# Shaping a minibinder against the phosphocarrier protein HPr

A histidine in a surface loop is the most distinctive residue of this site, the one that carries phosphate in HPr family proteins. Our target is such a phosphocarrier protein from Eubacteriales, and the binder is a helical chain of 89 residues.

Target sequence: MKDFEYTVQDQLGIHARPAGQIAKLAKAHPDCEISFAKIGGSKTANAARVMALMSLGAKPGDVLHITVEGANEESVTTAMQELLNNEKL

Starting binder: QYSILKELESGSFNFKEAKKFLKAVKKSKSDKKLLKKFLKAFDDVDEKTIEKLAKKLVKRHGKEAADFIKILFNSAGFGLVLAGIKAIQ

Co-folded model of the target and the binder:
């Protein structure tokens, strides 16, 4: 298992566009289970599910905890980190 | 590449119109099925199906459907979307 934290920058939080990009990446790697959670929150979202990601209610300044478990988890973690940074979530 | 989804993402929206849409959909079995298919495509990130069904919803319901879809793309209005999902179950 690999994990990392990410601080939300997007003023709209995890809205449809970034949620869709995250879910597409997760769906491209079905051999990994990827989860998002707000630190301090009680919900965990399967990253392959747009509605679950949006339901986290993440806001700018919230810190996300992302976990990646499965085959190729190191490269998938790197890809997810790059996606979040490049899109300025 | 220009699409109806891109136009819907950039416009302002009205919560009253989106509520009218949900009320109208509840009265029609075929509109309920269409909206359910649309939301499933959205959750699955099926971009071609999302666009196709968004066009059908807007053709049937005009601004009411357009405003609901705009709210779906915006995290600030996502609570109304969740309520609509429950209402069409």

The structures here are models, and every effect on binding is predicted from them rather than measured. Each design is made from, and compared with, the best one so far, called the template.

## F42Y/F78K

Binder F42, in helix 3, rests on target A16, V50, M51 and M54, while F78, in helix 6, lies against target M51, M54 and S55. What happens when the first gains a hydroxyl and the second becomes lysine?

Prediction: Affinity is much lower, and the model cannot place the binder reliably. Polar groups probably sit badly on this greasy surface, though either change could be responsible.

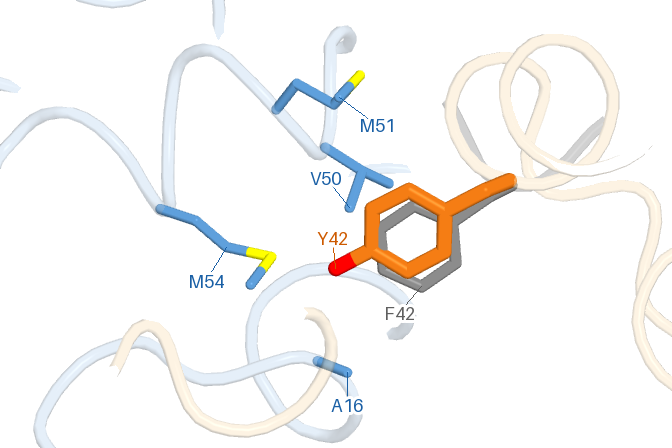
F42Y beside target A16, V50, M51 and M54, with the old side chain gray, the new one orange and target residues blue. These views use one predicted model apiece and draw its polar contacts as dashes; the description keeps to bonds found in a majority of the models.

## E9K/F78Q

Binder E9, in helix 1, forms a salt bridge with target R17, and F78 covers the two target methionines. How does a charge reversal fare alongside a glutamine?

Prediction: Computed binding goes down. K9 finds no lasting partner, Q78 trades the ring's packing for a hydrogen bond to the target I14 backbone, and binder V45 leaves target G20. One new hydrogen bond seems poor payment for these losses.

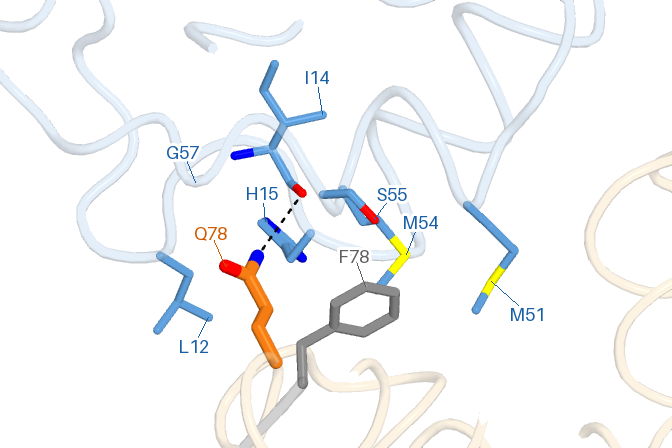
F78Q with target I14, M51, M54 and S55.

## L72E

Binder L72, in helix 5, only grazes target A16, M51 and M54. Can this position take a charge?

Prediction: The calculation strongly disfavors it, and no dependable bound arrangement emerges. Glutamate probably gives up water here without finding a partner, or disturbs the binder's own packing.

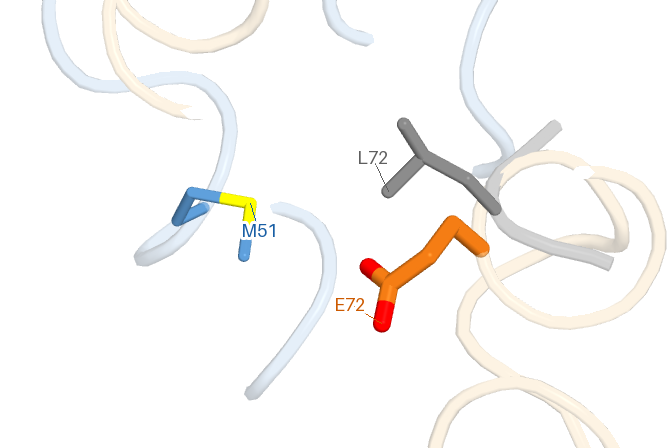
L72E near target M51.

## E7K/F73Y

Binder E7, in helix 1, has no regular target contact, and F73, in helix 5, leans on target A16. What do lysine and tyrosine do here?

Prediction: Affinity is essentially unchanged, so the template stays. K7 remains off the interface and Y73 still meets A16, suggesting there is room for the hydroxyl.

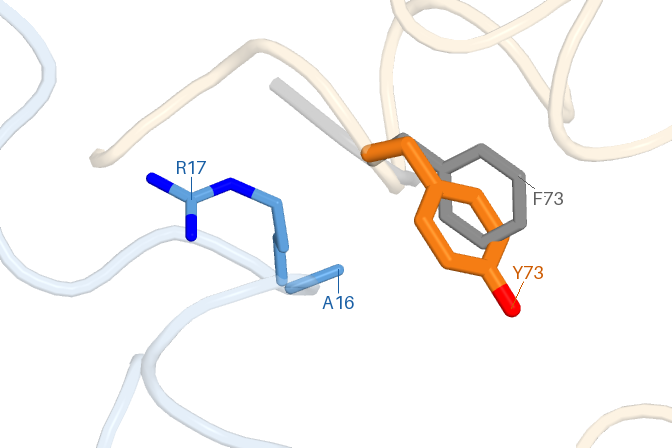
F73Y beside target A16 and R17.

## I71A

Binder I71, in helix 5, makes no lasting contact with the target. Does trimming it to alanine matter?

Prediction: Computed binding goes up, and this design becomes the template. A71 is also out of contact, but binder D43 gains a backbone-to-backbone hydrogen bond with target V50. The smaller side chain may let the helices settle differently, an indirect effect that the contacts cannot establish.

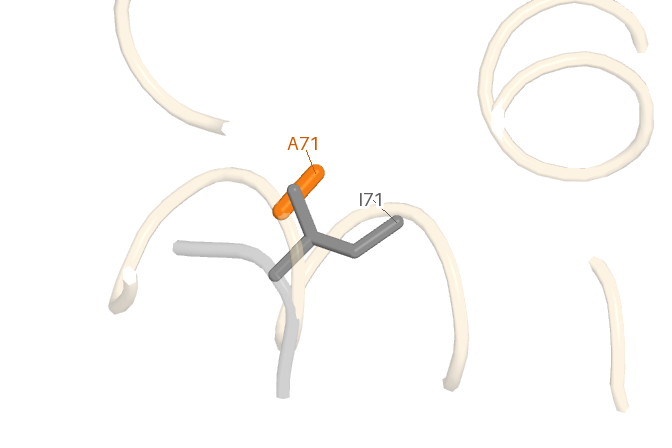
I71A, with no target residue near enough to draw.

## F42Q/F73I

Binder F42 spans target A16, V50, M51 and M54, while F73 meets A16 through both packing and a backbone hydrogen bond. What follows from replacing both rings?

Prediction: The pair is predicted to weaken binding. I73 keeps both interactions, but Q42 merely brushes V50. Binder D43 and V45 pick up target K27, while D43's new bond to V50 and binder D44's salt bridge to target R49 disappear. Lost hydrophobic cover at 42 is the likelier cause.

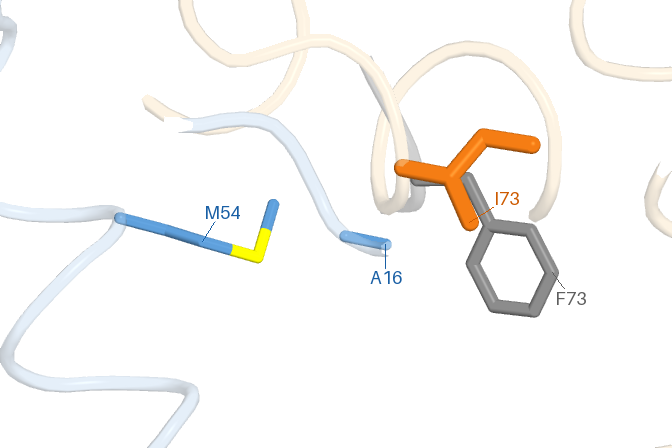
F73I with target A16 and M54.

## I4L/F73Y

Binder I4, in helix 1, is off the interface, and F73 holds target A16. How does tyrosine fare on this template, paired with a leucine?

Prediction: The design is about level by the score and is not kept. L4 gains no partner, and Y73 packs on A16 without the backbone hydrogen bond. Position 73 again appears tolerant.

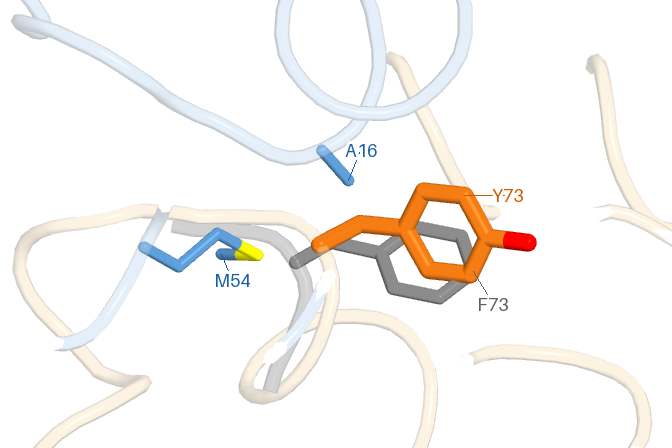
F73Y next to target A16 and M54.

## N74V/F78Q

Binder N74, in the loop before helix 6, lightly touches target L12 and M54, and F78 rests on target M51, M54 and S55. What if the loop becomes greasier and the helix more polar?

Prediction: Affinity is far lower, with no trustworthy placement of the binder. F78Q appeared earlier in a design that still docked, so valine may add damage, perhaps because its branched side chain strains the loop.

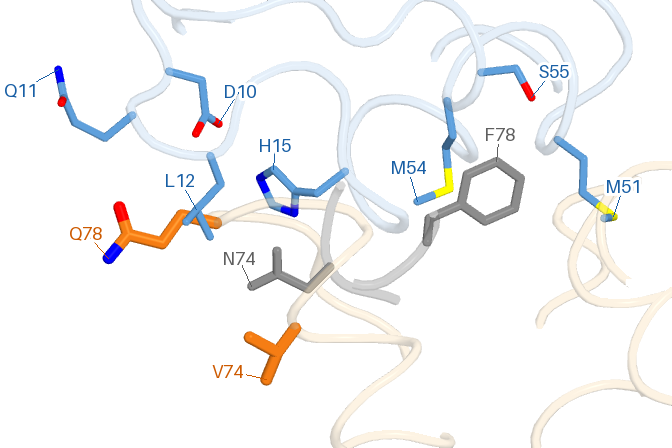
F78Q and N74V laid onto the earlier design's pose, near target L12, H15, M51, M54 and S55.

## L39R/L82A

Binder L39, in helix 3, skims target M51, and L82, in helix 6, skims target S55. What happens with one charged and the other shortened?

Prediction: Computed binding drops sharply, and the model settles on no convincing complex. Such light contacts hardly explain this. The leucines may support the binder's fold around the interface.

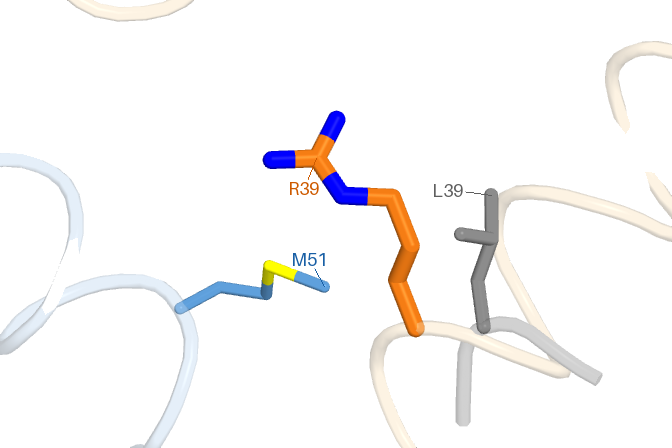
L39R near target M51.

## D67N/F73L

Both positions lie in binder helix 5, with D67 clear of the target and F73 against target A16. What comes of removing a charge and swapping the ring for leucine?

Prediction: Affinity is higher, and both changes enter the template. N67 stays out of contact, and L73 preserves the packing and backbone hydrogen bond with A16. A ring is apparently unnecessary, but the contacts explain neither the gain nor which change earns it.

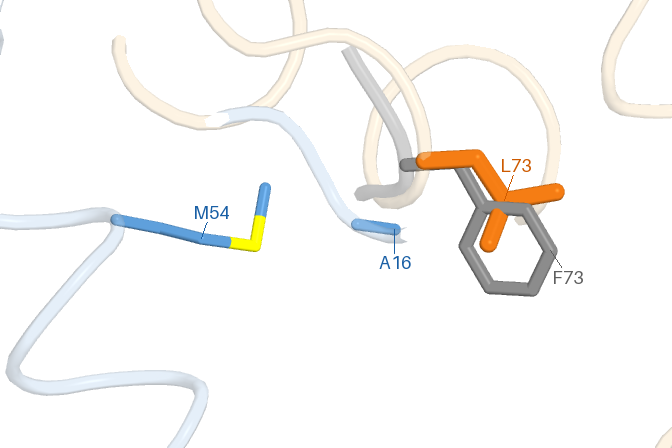
F73L with target A16 and M54.

## F78E/L82P

In binder helix 6, F78 covers target M51, M54 and S55, with L82 at the edge of S55. How do glutamate and proline behave there?

Prediction: The design is far inferior by the score. E78 moves to target G57 and P82 loses contact. Binder V81 reaches M51, but D43 loses its backbone-to-backbone bond with target V50, and binder E47 stops packing on target K24. Charge probably suits the methionines poorly, and proline may distort the helix.

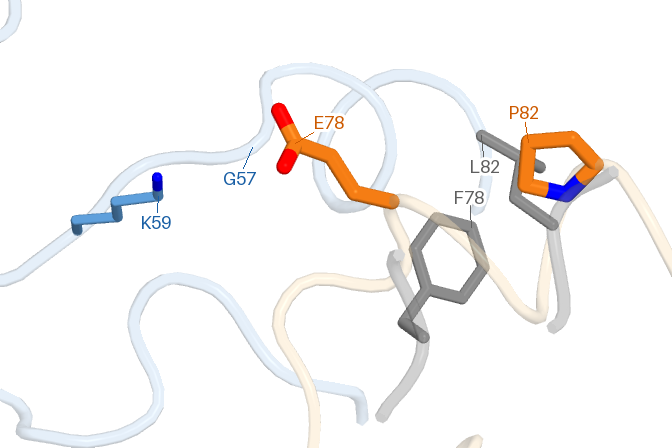
F78E and L82P near target G57 and K59, with the old binder laid onto the new pose.

## D44E/V45I

Binder D44, in helix 3, just reaches target K27, and V45, in the following loop, sits on target G20 and K24. What does one extra carbon apiece do?

Prediction: The calculation disfavors the pair. E44 still only brushes K27, while I45 spreads over target G20, A23, K24, K27 and V50. Binder E47 loses its packing on K24, so isoleucine may crowd a snug spot. Touching more residues need not mean fitting better.

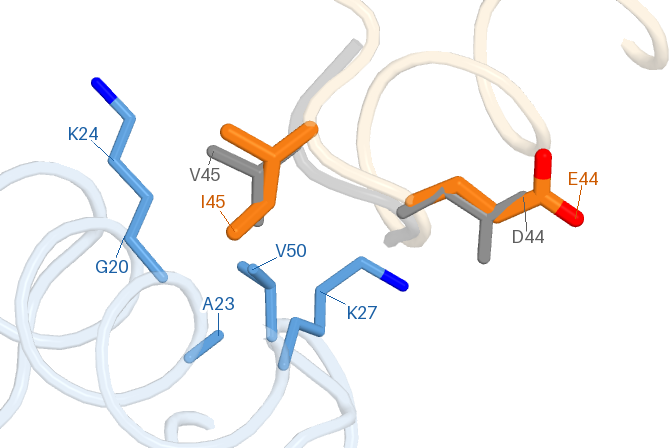
V45I and D44E among target G20, A23, K24, K27 and V50.

## L39K/V45D

Binder L39 lies at the fringe of target M51, and V45 nestles against target G20 and K24. What if both become charged?

Prediction: The changes are expected to weaken binding greatly. K39 packs on M51 and binder D44 gains a backbone hydrogen bond to target K27, but D45 retains only G20, and binder E47 no longer packs on K24. Despite the nearby lysines, position 45 seems to suit a compact nonpolar group, though L39K may share the blame.

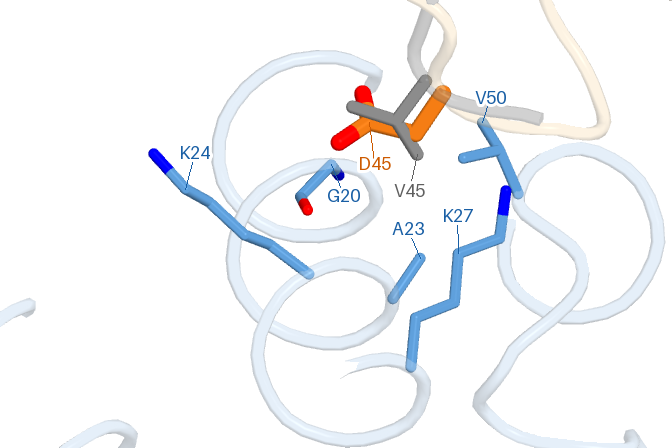
V45D facing target G20, A23, K24, K27 and V50.

## L73F/S75P

Binder L73 holds target A16. S75, in helix 6, hydrogen-bonds to the target L12 backbone and packs on the site's histidine, H15. What results from restoring the ring and adding proline?

Prediction: Computed binding goes far down. F73 packs on A16 and P75 on L12, but both positions lose their hydrogen bonds, and the H15 contact goes. Binder F42 also loses target M54, F78 loses M51, and D43 loses its backbone-to-backbone bond with V50. Proline cannot donate a hydrogen bond, which may start this wider loosening.

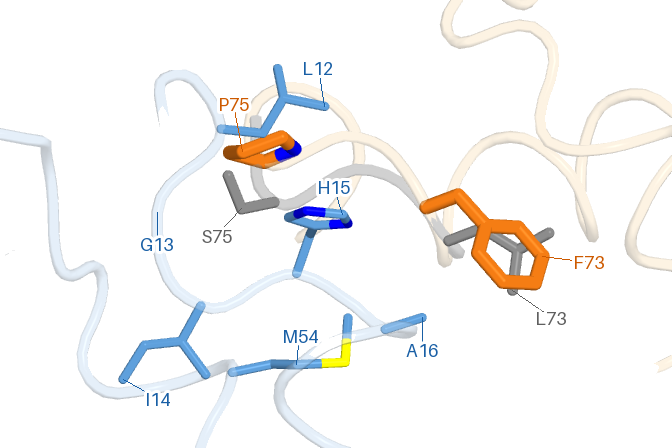
S75P and L73F beside target L12, H15, A16 and M54.

## A76G

Binder A76, in helix 6, has no persistent target contact. Does its methyl group count?

Prediction: Affinity stays about the same, and the template stands. G76 remains out of contact, and binder L73 loses its backbone hydrogen bond with target A16. That bond seems to contribute little.

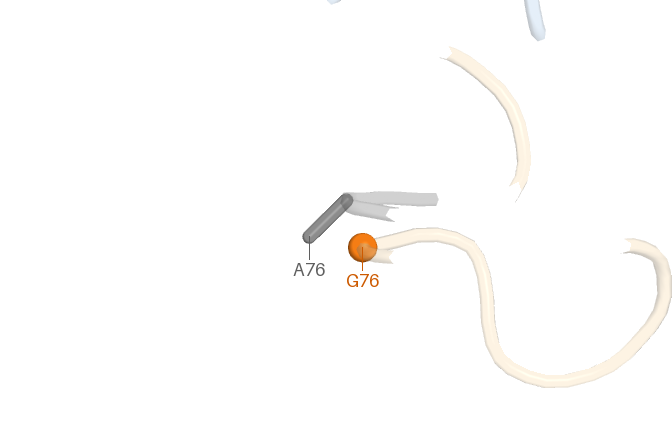
A76G, with no target residue within drawing range.

## F13Y/G79M

Neither binder F13, in a loop, nor G79, in helix 6, regularly touches the target. What do tyrosine and methionine bring?

Prediction: The design is superior by the score and becomes the template. Y13 stays off the interface, while M79 packs on target S55. Methionine plausibly extends the surface begun by binder F78 and steadies the helix better than glycine, though its effect is not separated from that of F13Y.

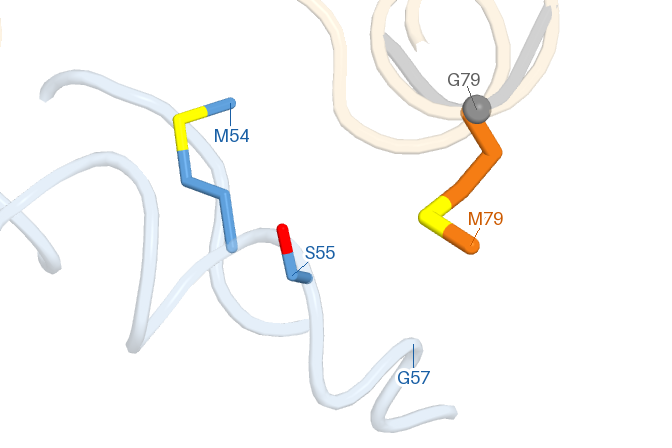
G79M with target M54, S55 and G57.

## S75P/A76G

Binder S75 engages the target L12 backbone and H15, while A76 touches nothing steadily. How does proline fare with glycine beside it?

Prediction: Affinity is lower. P75 packs on both L12 and H15 but lacks the hydrogen bond, and G76 makes no contact. Since A76G alone was neutral on the previous template, proline is the likelier cause.

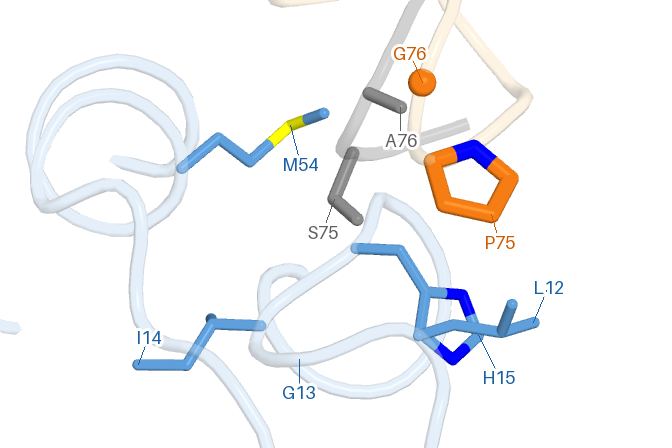
S75P and A76G near target L12, G13, I14, H15 and M54.

## F42K/F78M

Binder F42 and F78 share target M51 and M54, with F42 also on A16 and V50, and F78 on S55. Can lysine and methionine take their places?

Prediction: The calculation heavily disfavors this design and finds no reliable docking. Burying lysine's charge is the probable trouble, so methionine at 78 cannot be judged alone.

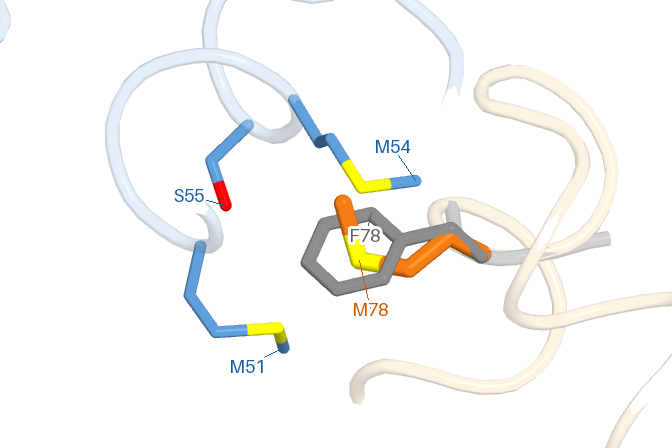
F78M against target M51, M54 and S55.

## The resulting design

The best design carries F13Y/D67N/I71A/F73L/G79M. Its predicted affinity is far higher than that of the starting binder, and its interface is modeled with confidence.

Final binder: QYSILKELESGSYNFKEAKKFLKAVKKSKSDKKLLKKFLKAFDDVDEKTIEKLAKKLVKRHGKEAANFIKALLNSAGFMLVLAGIKAIQ

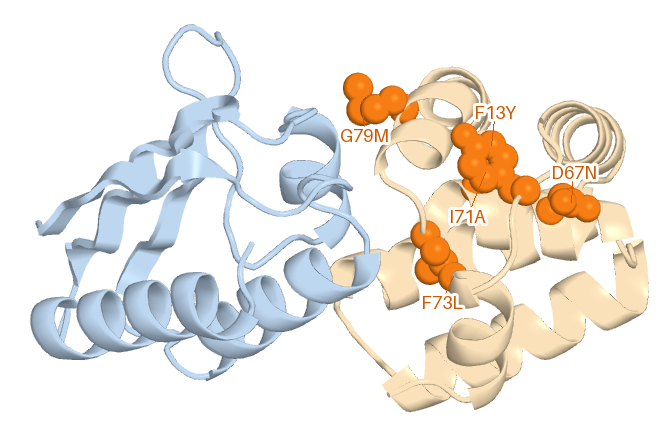
The whole final complex, with the target pale blue, the binder pale orange and side chains that differ from the start as orange spheres.

## What this target wants

The predictions favor hydrophobic cover over target A16, V50, M51 and M54, supplied by binder F42 and F78, with M79 extending it at target S55. Every design replacing either phenylalanine fares worse, although each also carries a second change. Against A16, binder position 73 accepts leucine or an aromatic ring.

Around this center, the models favor a compact valine at binder 45 against target G20 and K24, and a serine at 75 that bonds to the target L12 backbone beside H15. Binder D43 hydrogen-bonds to the backbone of target V50 and M51, and binder E47 pairs with target K24. Neither is varied, so their value is inferred from contacts alone.

The calculations argue against charged or strongly polar replacements at binder 39, 42, 45, 72 and 78, and against proline at 75 or 82, though only L72E is tested alone. Positions off the interface also deserve attention, since alanine at 71 raises predicted affinity without steadily touching the target.